The target is the RelE/StbE replicon stabilization toxin.

Target sequence: MEITPLSDFQIAETQTFQKAKTKLDDKLYKKITNIAYPQLRINPFFGHNIKKLKGEFEGVYRYRFGNYRLFYTIEKEKIIVAILDIKHRQKAYD

Starting minibinder sequence: EPFNARAFRRALRIIIDAMRRAHDGEAGRLDPRSGDWNLRLPYAEEVERALRAGADRALELYQ

Predicted structure:
């Protein structure tokens, strides 16, 4: 079982995300912490809902969750995922 | 807040540098509700605005 330093990643919520989450209902935040965070702790690099961004967003990932998108970045040596912000998906006419 | 690529990259580097300085214990003890920690960094409001504008731009590009 020596897949460690494969300790689970720790989630760090940035100040930007902390402010954004005060505008979410508690039910949504619970889904984030109960569903998204466990997945990110185990493997923040790959998953059905995960996309690695490119170009000017190199190093940023997007986790798709319902009508929301969770943006985060990863520090591999410290094994930390920093949650940068959460946004509501815009419709095509917006 | 209009997107500024240089401001966003600088803001992201600030976040990454802060994570590199974090001790494992600090990361795991900041928010008892989640068992994780808040990344409360000494960074300016302009850094926060750059991150928000970057997330808005990324949402436009990667829906």
């Amino acid at each position: 079982m020596e897949i460690t330093p494969l300790s689970d990643f720790q989630i760090a919520e940035t100040q930007t995300f902390q402010k954004a989450k005060t505008k979410l209902d508690d039910k949504l935040y619970k889904k984030i912490t109960n569903i998204a965070y466990p997945q990110l702790r185990i493997n923040p690099f790959f998953g059905h809902n995960i996309k690695k961004l490119k170009g000017e967003f190199e190093g940023v990932y997007r986790y798709r969750f319902g009508n929301y998108r969770l943006f985060y970045t990863i520090e591999k040596e410290k094994i930390i995922v920093a949650i940068l912000d959460i946004k509501h998906r815009q419709k095509a006419y917006d | 807040e209009p997107f500024n690529a240089r401001a966003f990259r600088r803001a992201l580097r600030i976040i990454i540098d802060a994570m590199r300085r974090a001790h494992d214990g600090e990361a795991g003890r900041l928010d008892p509700r989640s068992g994780d920690w808040n990344l409360r960094l000494p960074y300016a409001e302009e850094v926060e605005r750059a991150l928000r504008a970057g997330a808005d731009r990324a949402l436009e590009l990667y829906q």

All structures and outcomes below are a structural model's predictions and have not been verified by measurement.

Problem. The starting design is the first parent sequence. What does Met19Gln, in the binder's first helix, do to it?

Solution. The variant ranks about the same, so Met19 stays. Glutamine lies against target Glu75, Ile80 and Ala82 just as methionine does, and adds a hydrogen bond to the Ile80 backbone, while binder Leu12 loses touch with target Thr73. An uncharged side chain of similar length seems able to fill the same space.

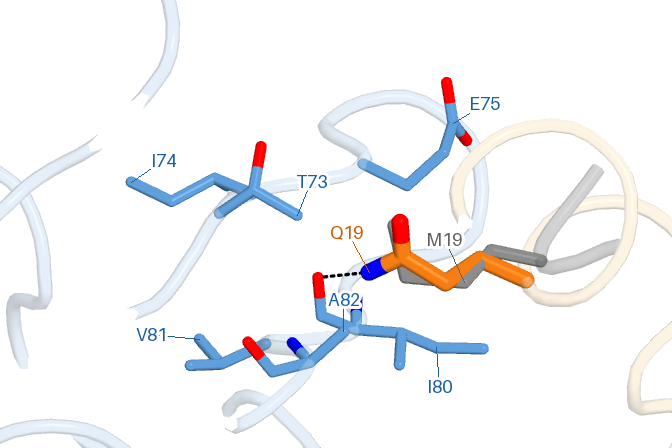
Met19Gln near target Glu75, Ile80 and Ala82, with the old side chain in gray, the new one in orange and target residues in blue. The close-ups each come from a single predicted structure, whose polar contacts are dashed; the text counts only contacts that most of the models share.

Problem. How does Arg20Phe, one position further along the helix, fare?

Solution. The predicted effect is neutral, and the parent sequence stands. Arginine forms a salt bridge with target Glu75, and its backbone hydrogen-bonds to target Lys78. Phenylalanine gives up both bonds but rests against both residues, which may make up the difference.

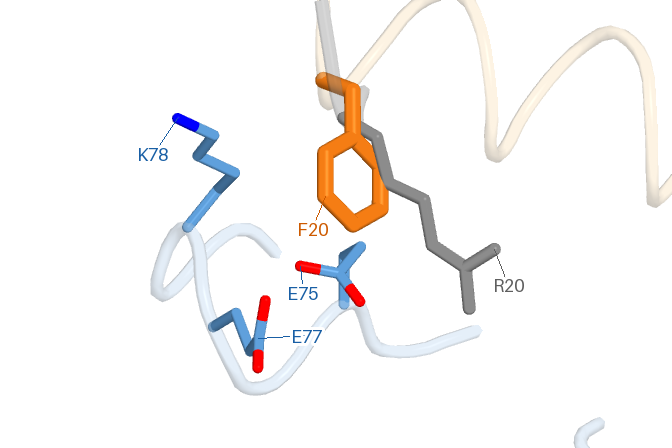
Arg20Phe beside target Glu75, Glu77 and Lys78.

Problem. Trp37Lys trades an aromatic ring system for a flexible, charged chain in the binder's second strand. What follows?

Solution. The ranking hardly moves, and Trp37 is retained. Tryptophan covers target Ala12 while its backbone pairs with those of target Ile11 and Glu13. Lysine keeps only the Glu13 pairing, and binder Asp36 also loses its hydrogen bond to the Ile11 backbone. The contacts do not explain why these losses cost so little.

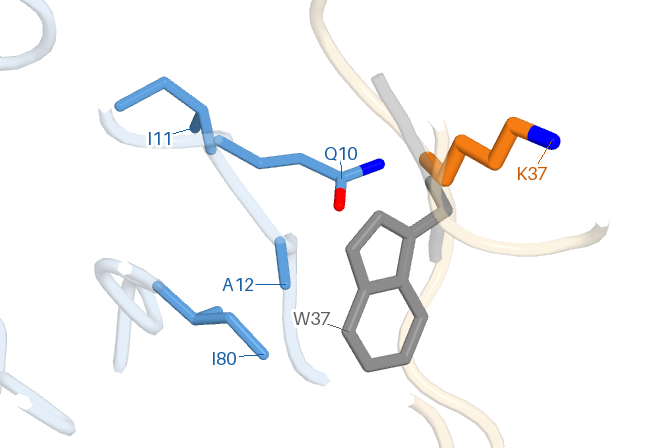
Trp37Lys with target Gln10, Ile11, Ala12 and Ile80.

Problem. What is the effect of shrinking a hydrophobic residue in the first helix with Phe8Val?

Solution. It is expected neither to help nor to hurt, and is not adopted. The ring reaches target Phe57 and Val60, whereas valine only grazes target Glu56 and Phe57. Binder Asp36 again loses its bond to the target Ile11 backbone. Other binder residues also cover Phe57, perhaps making this ring dispensable.

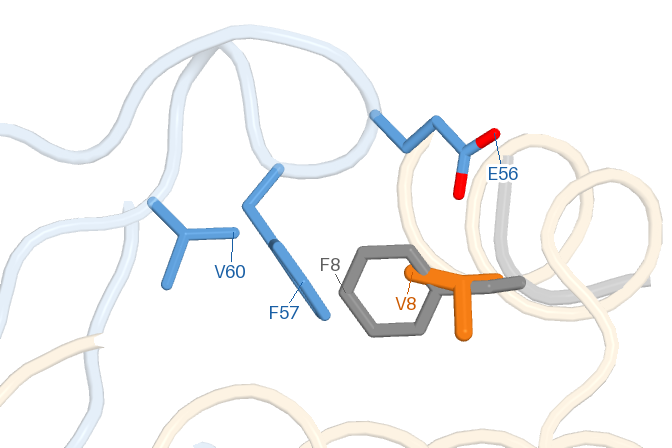
Phe8Val facing target Glu56, Phe57 and Val60.

Problem. Ala58Trp replaces a methyl group in the second helix with the largest side chain available. How does it rank?

Solution. It ranks worse, so Ala58 stays. Alanine sits against target Phe57 and Phe71. Tryptophan keeps Phe71 and reaches target Leu53 and Arg62, but leaves Phe57. Binder Ala55, Leu59 and Tyr62 also lose their packing with target Asp85, Arg89 and Leu53, respectively. The bulk probably prevents this helix from settling closely onto the target.

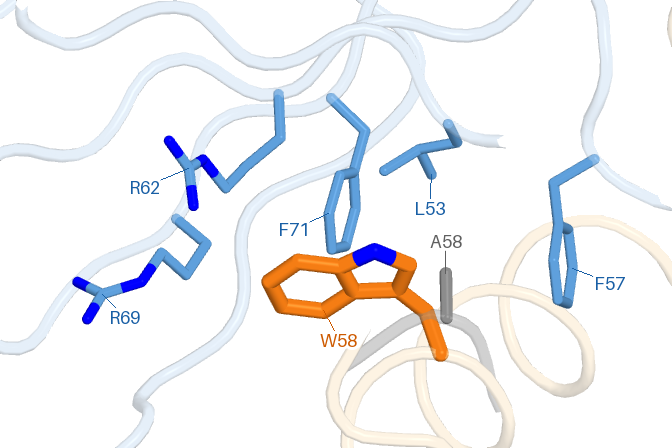
Ala58Trp among target Leu53, Phe57, Arg62 and Phe71.

Problem. What happens when Leu39Glu puts an acid in the second strand?

Solution. The variant ranks level with the parent sequence and is set aside. Leucine touches target Ala12 and pairs with the target Glu13 backbone, while glutamate finds no lasting partner. Binder Ile15 parts from target Leu84, and binder Asp36 from target Ile11. New contacts may compensate, as binder His23 and Leu30 meet target Ile80 and binder Pro32 meets target Ile11.

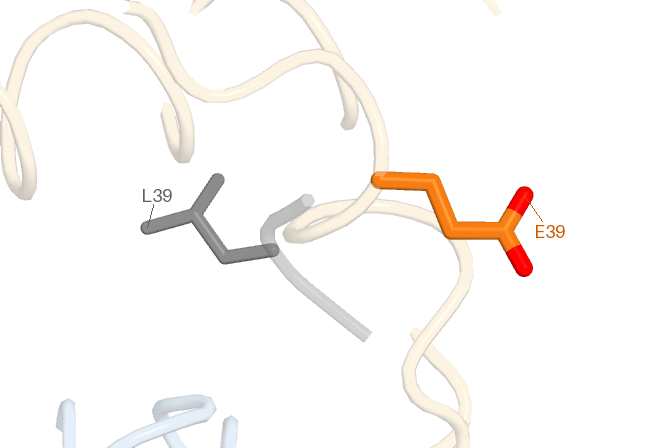
Leu39Glu, with the old binder superimposed on the new pose and no target residue near enough to draw.

Problem. Ser34Asp adds a negative charge to the loop before the second strand. What is predicted?

Solution. The predicted effect is negligible, and Ser34 remains. Serine only brushes target Arg41, and aspartate makes no consistent contact despite its complementary charge. Binder Asp36 loses its packing and hydrogen bond with target Ile11. Position 34 appears too peripheral to matter much.

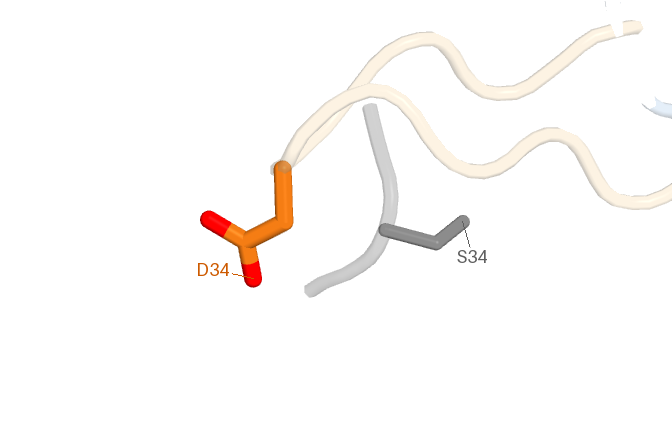
Ser34Asp, with no target residue close enough to show.

Problem. How does exchanging one positive residue for another in the first helix, Arg20Lys, turn out?

Solution. The variant is expected to bind about as well, and the parent sequence is unchanged. Lysine still lies against target Glu75, but the salt bridge and the backbone hydrogen bond to target Lys78 disappear. Elsewhere, binder Gln63 gains a hydrogen bond to target Arg89. Together with Arg20Phe, this suggests that the salt bridge is optional.

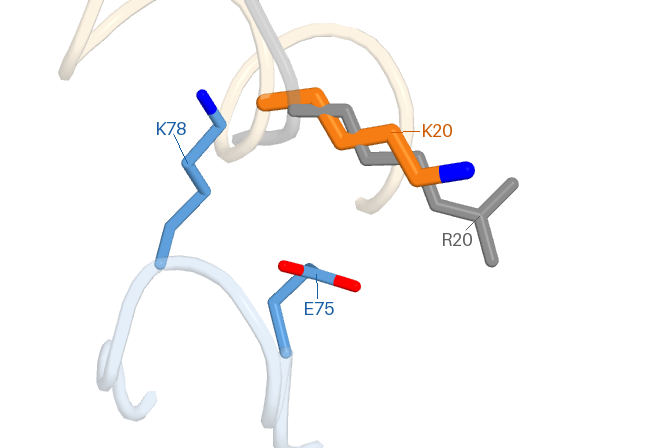
Arg20Lys next to target Glu75 and Lys78.

Problem. Glu48Asp shortens an acidic side chain in the second helix by one carbon. What is the result?

Solution. The modelled interface improves, and Glu48Asp enters the parent sequence. Glutamate hydrogen-bonds to target Gln15, leans on target Thr16 and Lys19, and forms a salt bridge with that lysine. Aspartate keeps the salt bridge and hydrogen-bonds to Thr16 instead. Binder Leu51 gains contact with target Thr14, although binder Ile15 loses target Leu84. The shorter acid may let this part of the helix seat better while preserving the charge pair.

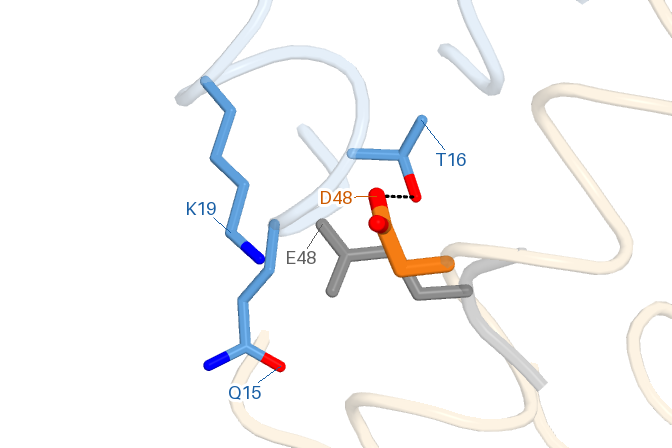
Glu48Asp with target Gln15, Thr16 and Lys19.

Problem. With Asp48 in place, what does Met19Arg do in the first helix?

Solution. This variant is expected to be a weaker binder and is dropped. Methionine's contacts with target Glu75, Ile80 and Ala82 vanish, and arginine establishes no stable replacement. Binder Gly35 loses a backbone hydrogen bond to target Gln10, and binder Leu51 leaves target Thr14. Since glutamine is tolerated here, arginine's charge or length is a likelier cause than polarity alone.

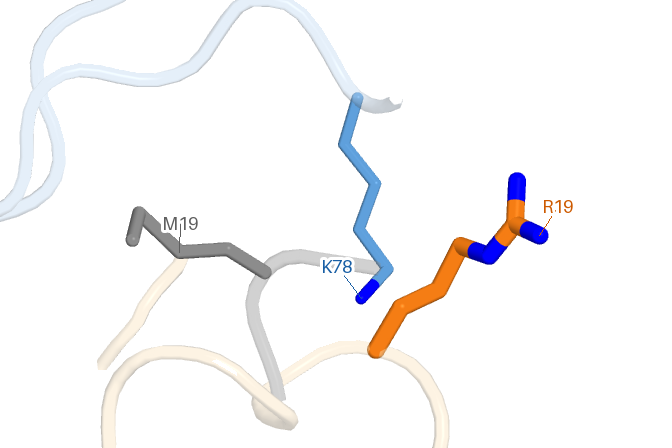
Met19Arg near target Lys78, with the old binder overlaid on the new pose.

Problem. Leu59Thr places a smaller, polar residue late in the second helix. How does it compare?

Solution. It ranks about the same, and Leu59 is kept. Leucine lies along target Arg69 and Arg89, while threonine makes only glancing contact with target Phe71, Lys87 and His88. The backbone hydrogen bond to target Arg62 passes from binder Tyr62 to binder Gln63, so this end of the binder seems able to adjust.

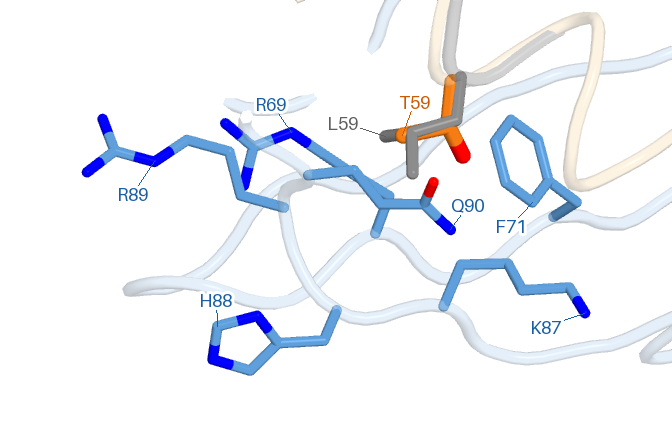
Leu59Thr amid target Arg69, Phe71, Lys87, His88 and Arg89.

Problem. What comes of reversing a charge with Arg40Glu, in the loop after the second strand?

Solution. The modelled interface neither improves nor deteriorates, so Arg40 stays. Arginine scarcely reaches target Gln15, and glutamate has no regular partner. Changes elsewhere may cancel out. Binder Ile15, Ala22 and Ser34 gain contacts with target Leu84, Lys78 and Tyr29, respectively, while binder Gly35 and Trp37 lose hydrogen bonds to target Gln10 and binder Asp36 stops packing against target Ile11.

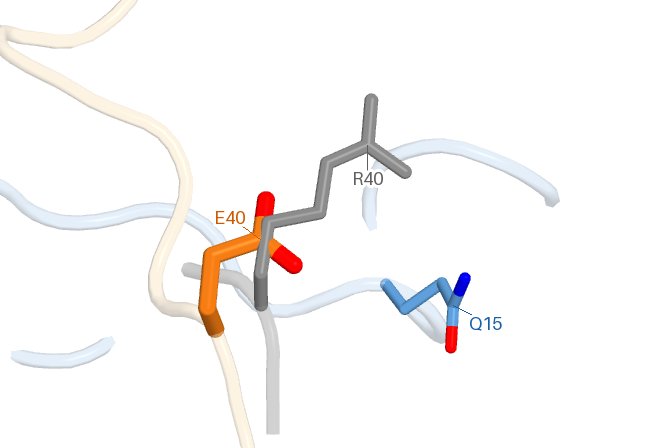
Arg40Glu beside target Gln15.

Problem. Asp36Ile turns an acid in the second strand into a branched hydrophobic residue. What is the predicted effect?

Solution. It is positive, and Ile36 joins Asp48 in the parent sequence. Aspartate touches target Ile11, hydrogen-bonds to its backbone and forms a salt bridge with target Arg41. Isoleucine gives up both polar bonds and nestles against target Ile11, Glu13 and Tyr37, while binder Gly35 loses its bond to target Gln10. Nonpolar packing apparently suits this patch better than the charge pair does, and isoleucine's preference for strands may contribute.

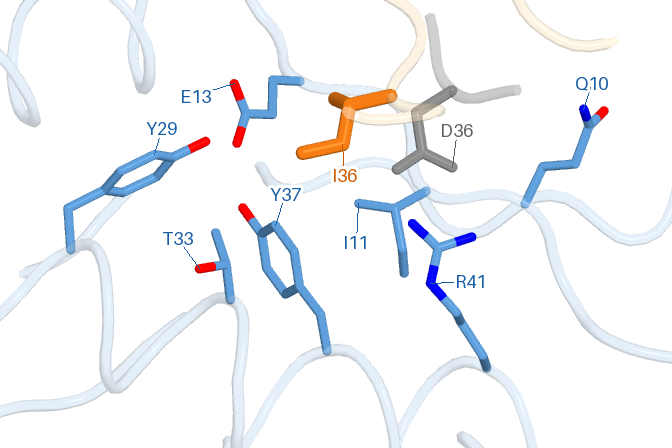
Asp36Ile among target Ile11, Glu13, Tyr37 and Arg41.

Problem. How does the new parent sequence respond to Asn38Ser in the same strand?

Solution. Its ranking is essentially unchanged, and Asn38 remains. Both side chains hydrogen-bond to target Gln18, so either small polar residue seems adequate. Farther away, binder Leu59 loses contact with target Arg89.

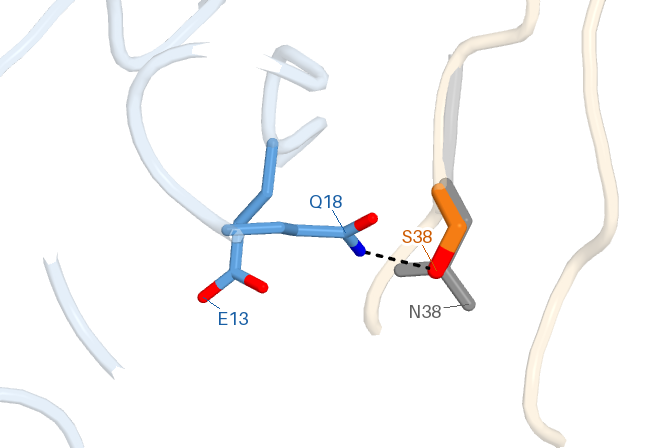
Asn38Ser with target Glu13 and Gln18.

Problem. Ile15Val removes one carbon from a side chain in the first helix. What does that do?

Solution. The predicted effect is neutral, and the mutation is not carried forward. Valine retains isoleucine's contact with target Leu84 and adds target Thr14. Binder Leu12 also reaches target Thr73, and binder Leu41 reaches Thr14. Additional contacts need not mean a better design.

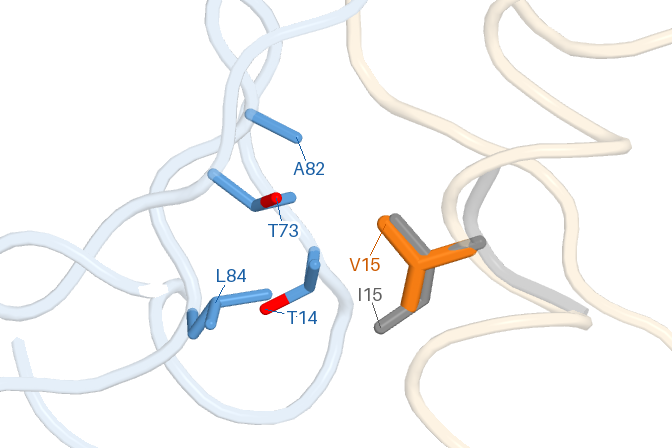
Ile15Val near target Thr14, Thr73, Ala82 and Leu84.

Problem. What is expected of Asp56Trp in the second helix?

Solution. It is expected to make little difference, so Asp56 stays. A salt bridge to target Lys87 gives way to packing against the same residue. Lysine offers both a charged tip and a hydrocarbon stem, and the two ways of engaging it may be worth about the same.

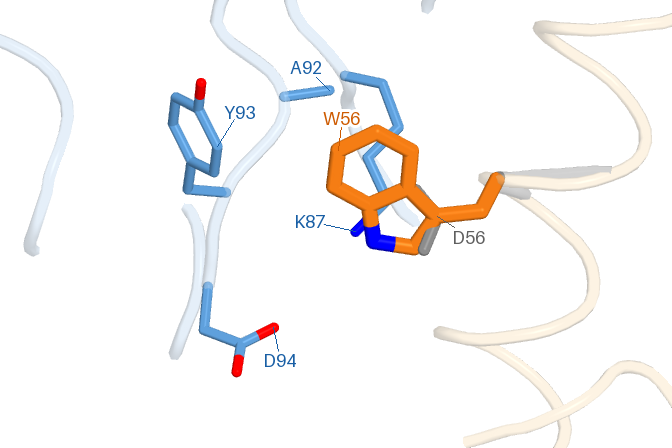
Asp56Trp beside target Lys87, Ala92, Tyr93 and Asp94.

Problem. How does Arg20Lys fare in the first helix now that the parent sequence carries Asp36Ile + Glu48Asp?

Solution. Once again it ranks about the same, and Arg20 is retained. Lysine stays against target Glu75 without reproducing arginine's salt bridge, which appears dispensable in this background too.

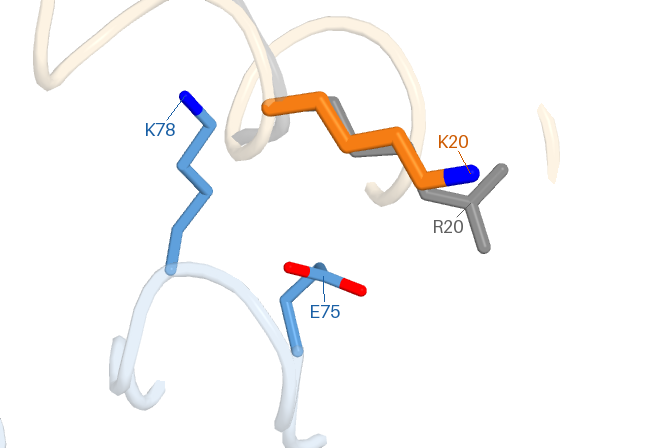
Arg20Lys with target Glu75 and Lys78.

Problem. Ala55Phe adds an aromatic ring to the second helix. What happens to the modelled interface?

Solution. It deteriorates, and Ala55 stays. Alanine fits against target Phe71, Asp85 and Lys87. Phenylalanine keeps these and extends to target Val60 and Leu84, but binder Leu12, Leu39 and Leu51 lose their packing with target Leu84, Glu13 and Thr14, respectively. As at position 58, a large ring seems to win its own contacts at the expense of the wider fit.

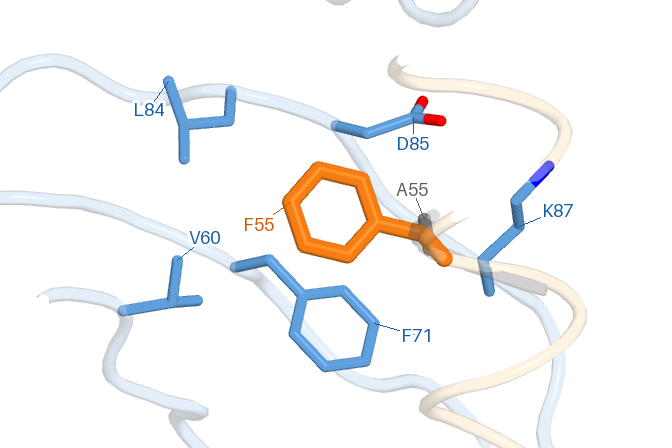
Ala55Phe among target Val60, Phe71, Leu84, Asp85 and Lys87.

Problem. What does a positive charge in the second strand, introduced by Ile36Lys, do?

Solution. The mutation is expected to hurt, so Ile36 is kept. Lysine still touches target Ile11 and Tyr37, but neither it nor binder Leu39 now packs against target Glu13. A new salt bridge between binder Asp24 and target Lys78 does not rescue the variant. With aspartate and lysine each ranking below isoleucine, this site appears to prefer a branched hydrophobic residue to either charge.

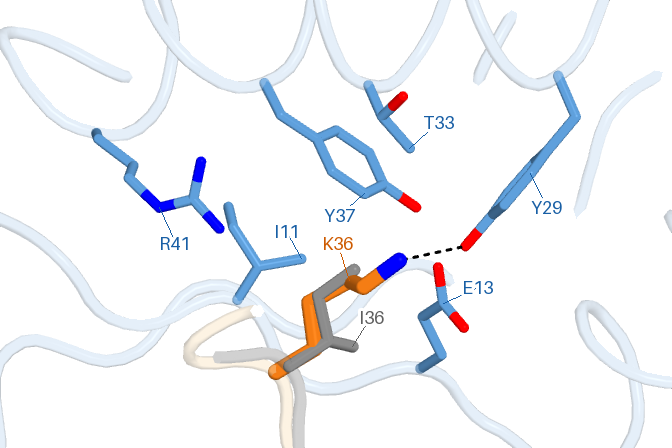
Ile36Lys near target Ile11, Glu13, Tyr37 and Arg41.

The best design overall carries Asp36Ile + Glu48Asp. It ranks far better than the start, and its interface is predicted with confidence.

Final sequence: EPFNARAFRRALRIIIDAMRRAHDGEAGRLDPRSGIWNLRLPYAEEVDRALRAGADRALELYQ

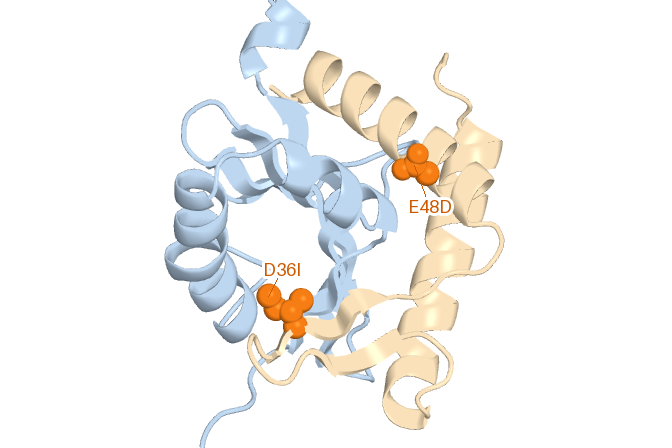
The whole final complex, with the target in pale blue, the binder in pale orange and the side chains changed by Asp36Ile + Glu48Asp as orange spheres.

The predictions favor a binder that pairs a strand with the target backbone at Ile11 and Glu13 and lays two helices against the neighboring surface. On that strand, binder position 36 does best with hydrophobic isoleucine against target Ile11, Glu13 and Tyr37. In the second helix, the favored residues are a short acid at position 48, reaching target Thr16 and Lys19, and small alanines at 55 and 58, close to target Phe71. In the first helix, position 19 suits an uncharged chain such as methionine or glutamine over target Glu75, Ile80 and Ala82. Binder Phe3, Leu12, Leu51 and Tyr62 also line the modelled interface, though no variant tests them.

Binder positions 8, 15, 20, 34, 37, 38, 39, 40, 56 and 59 tolerate the individual mutations tried, and the salt bridges to target Glu75 and Lys87 appear replaceable. The predictions favor avoiding a charged residue at binder position 36, arginine at 19, and bulky aromatic rings at 55 or 58.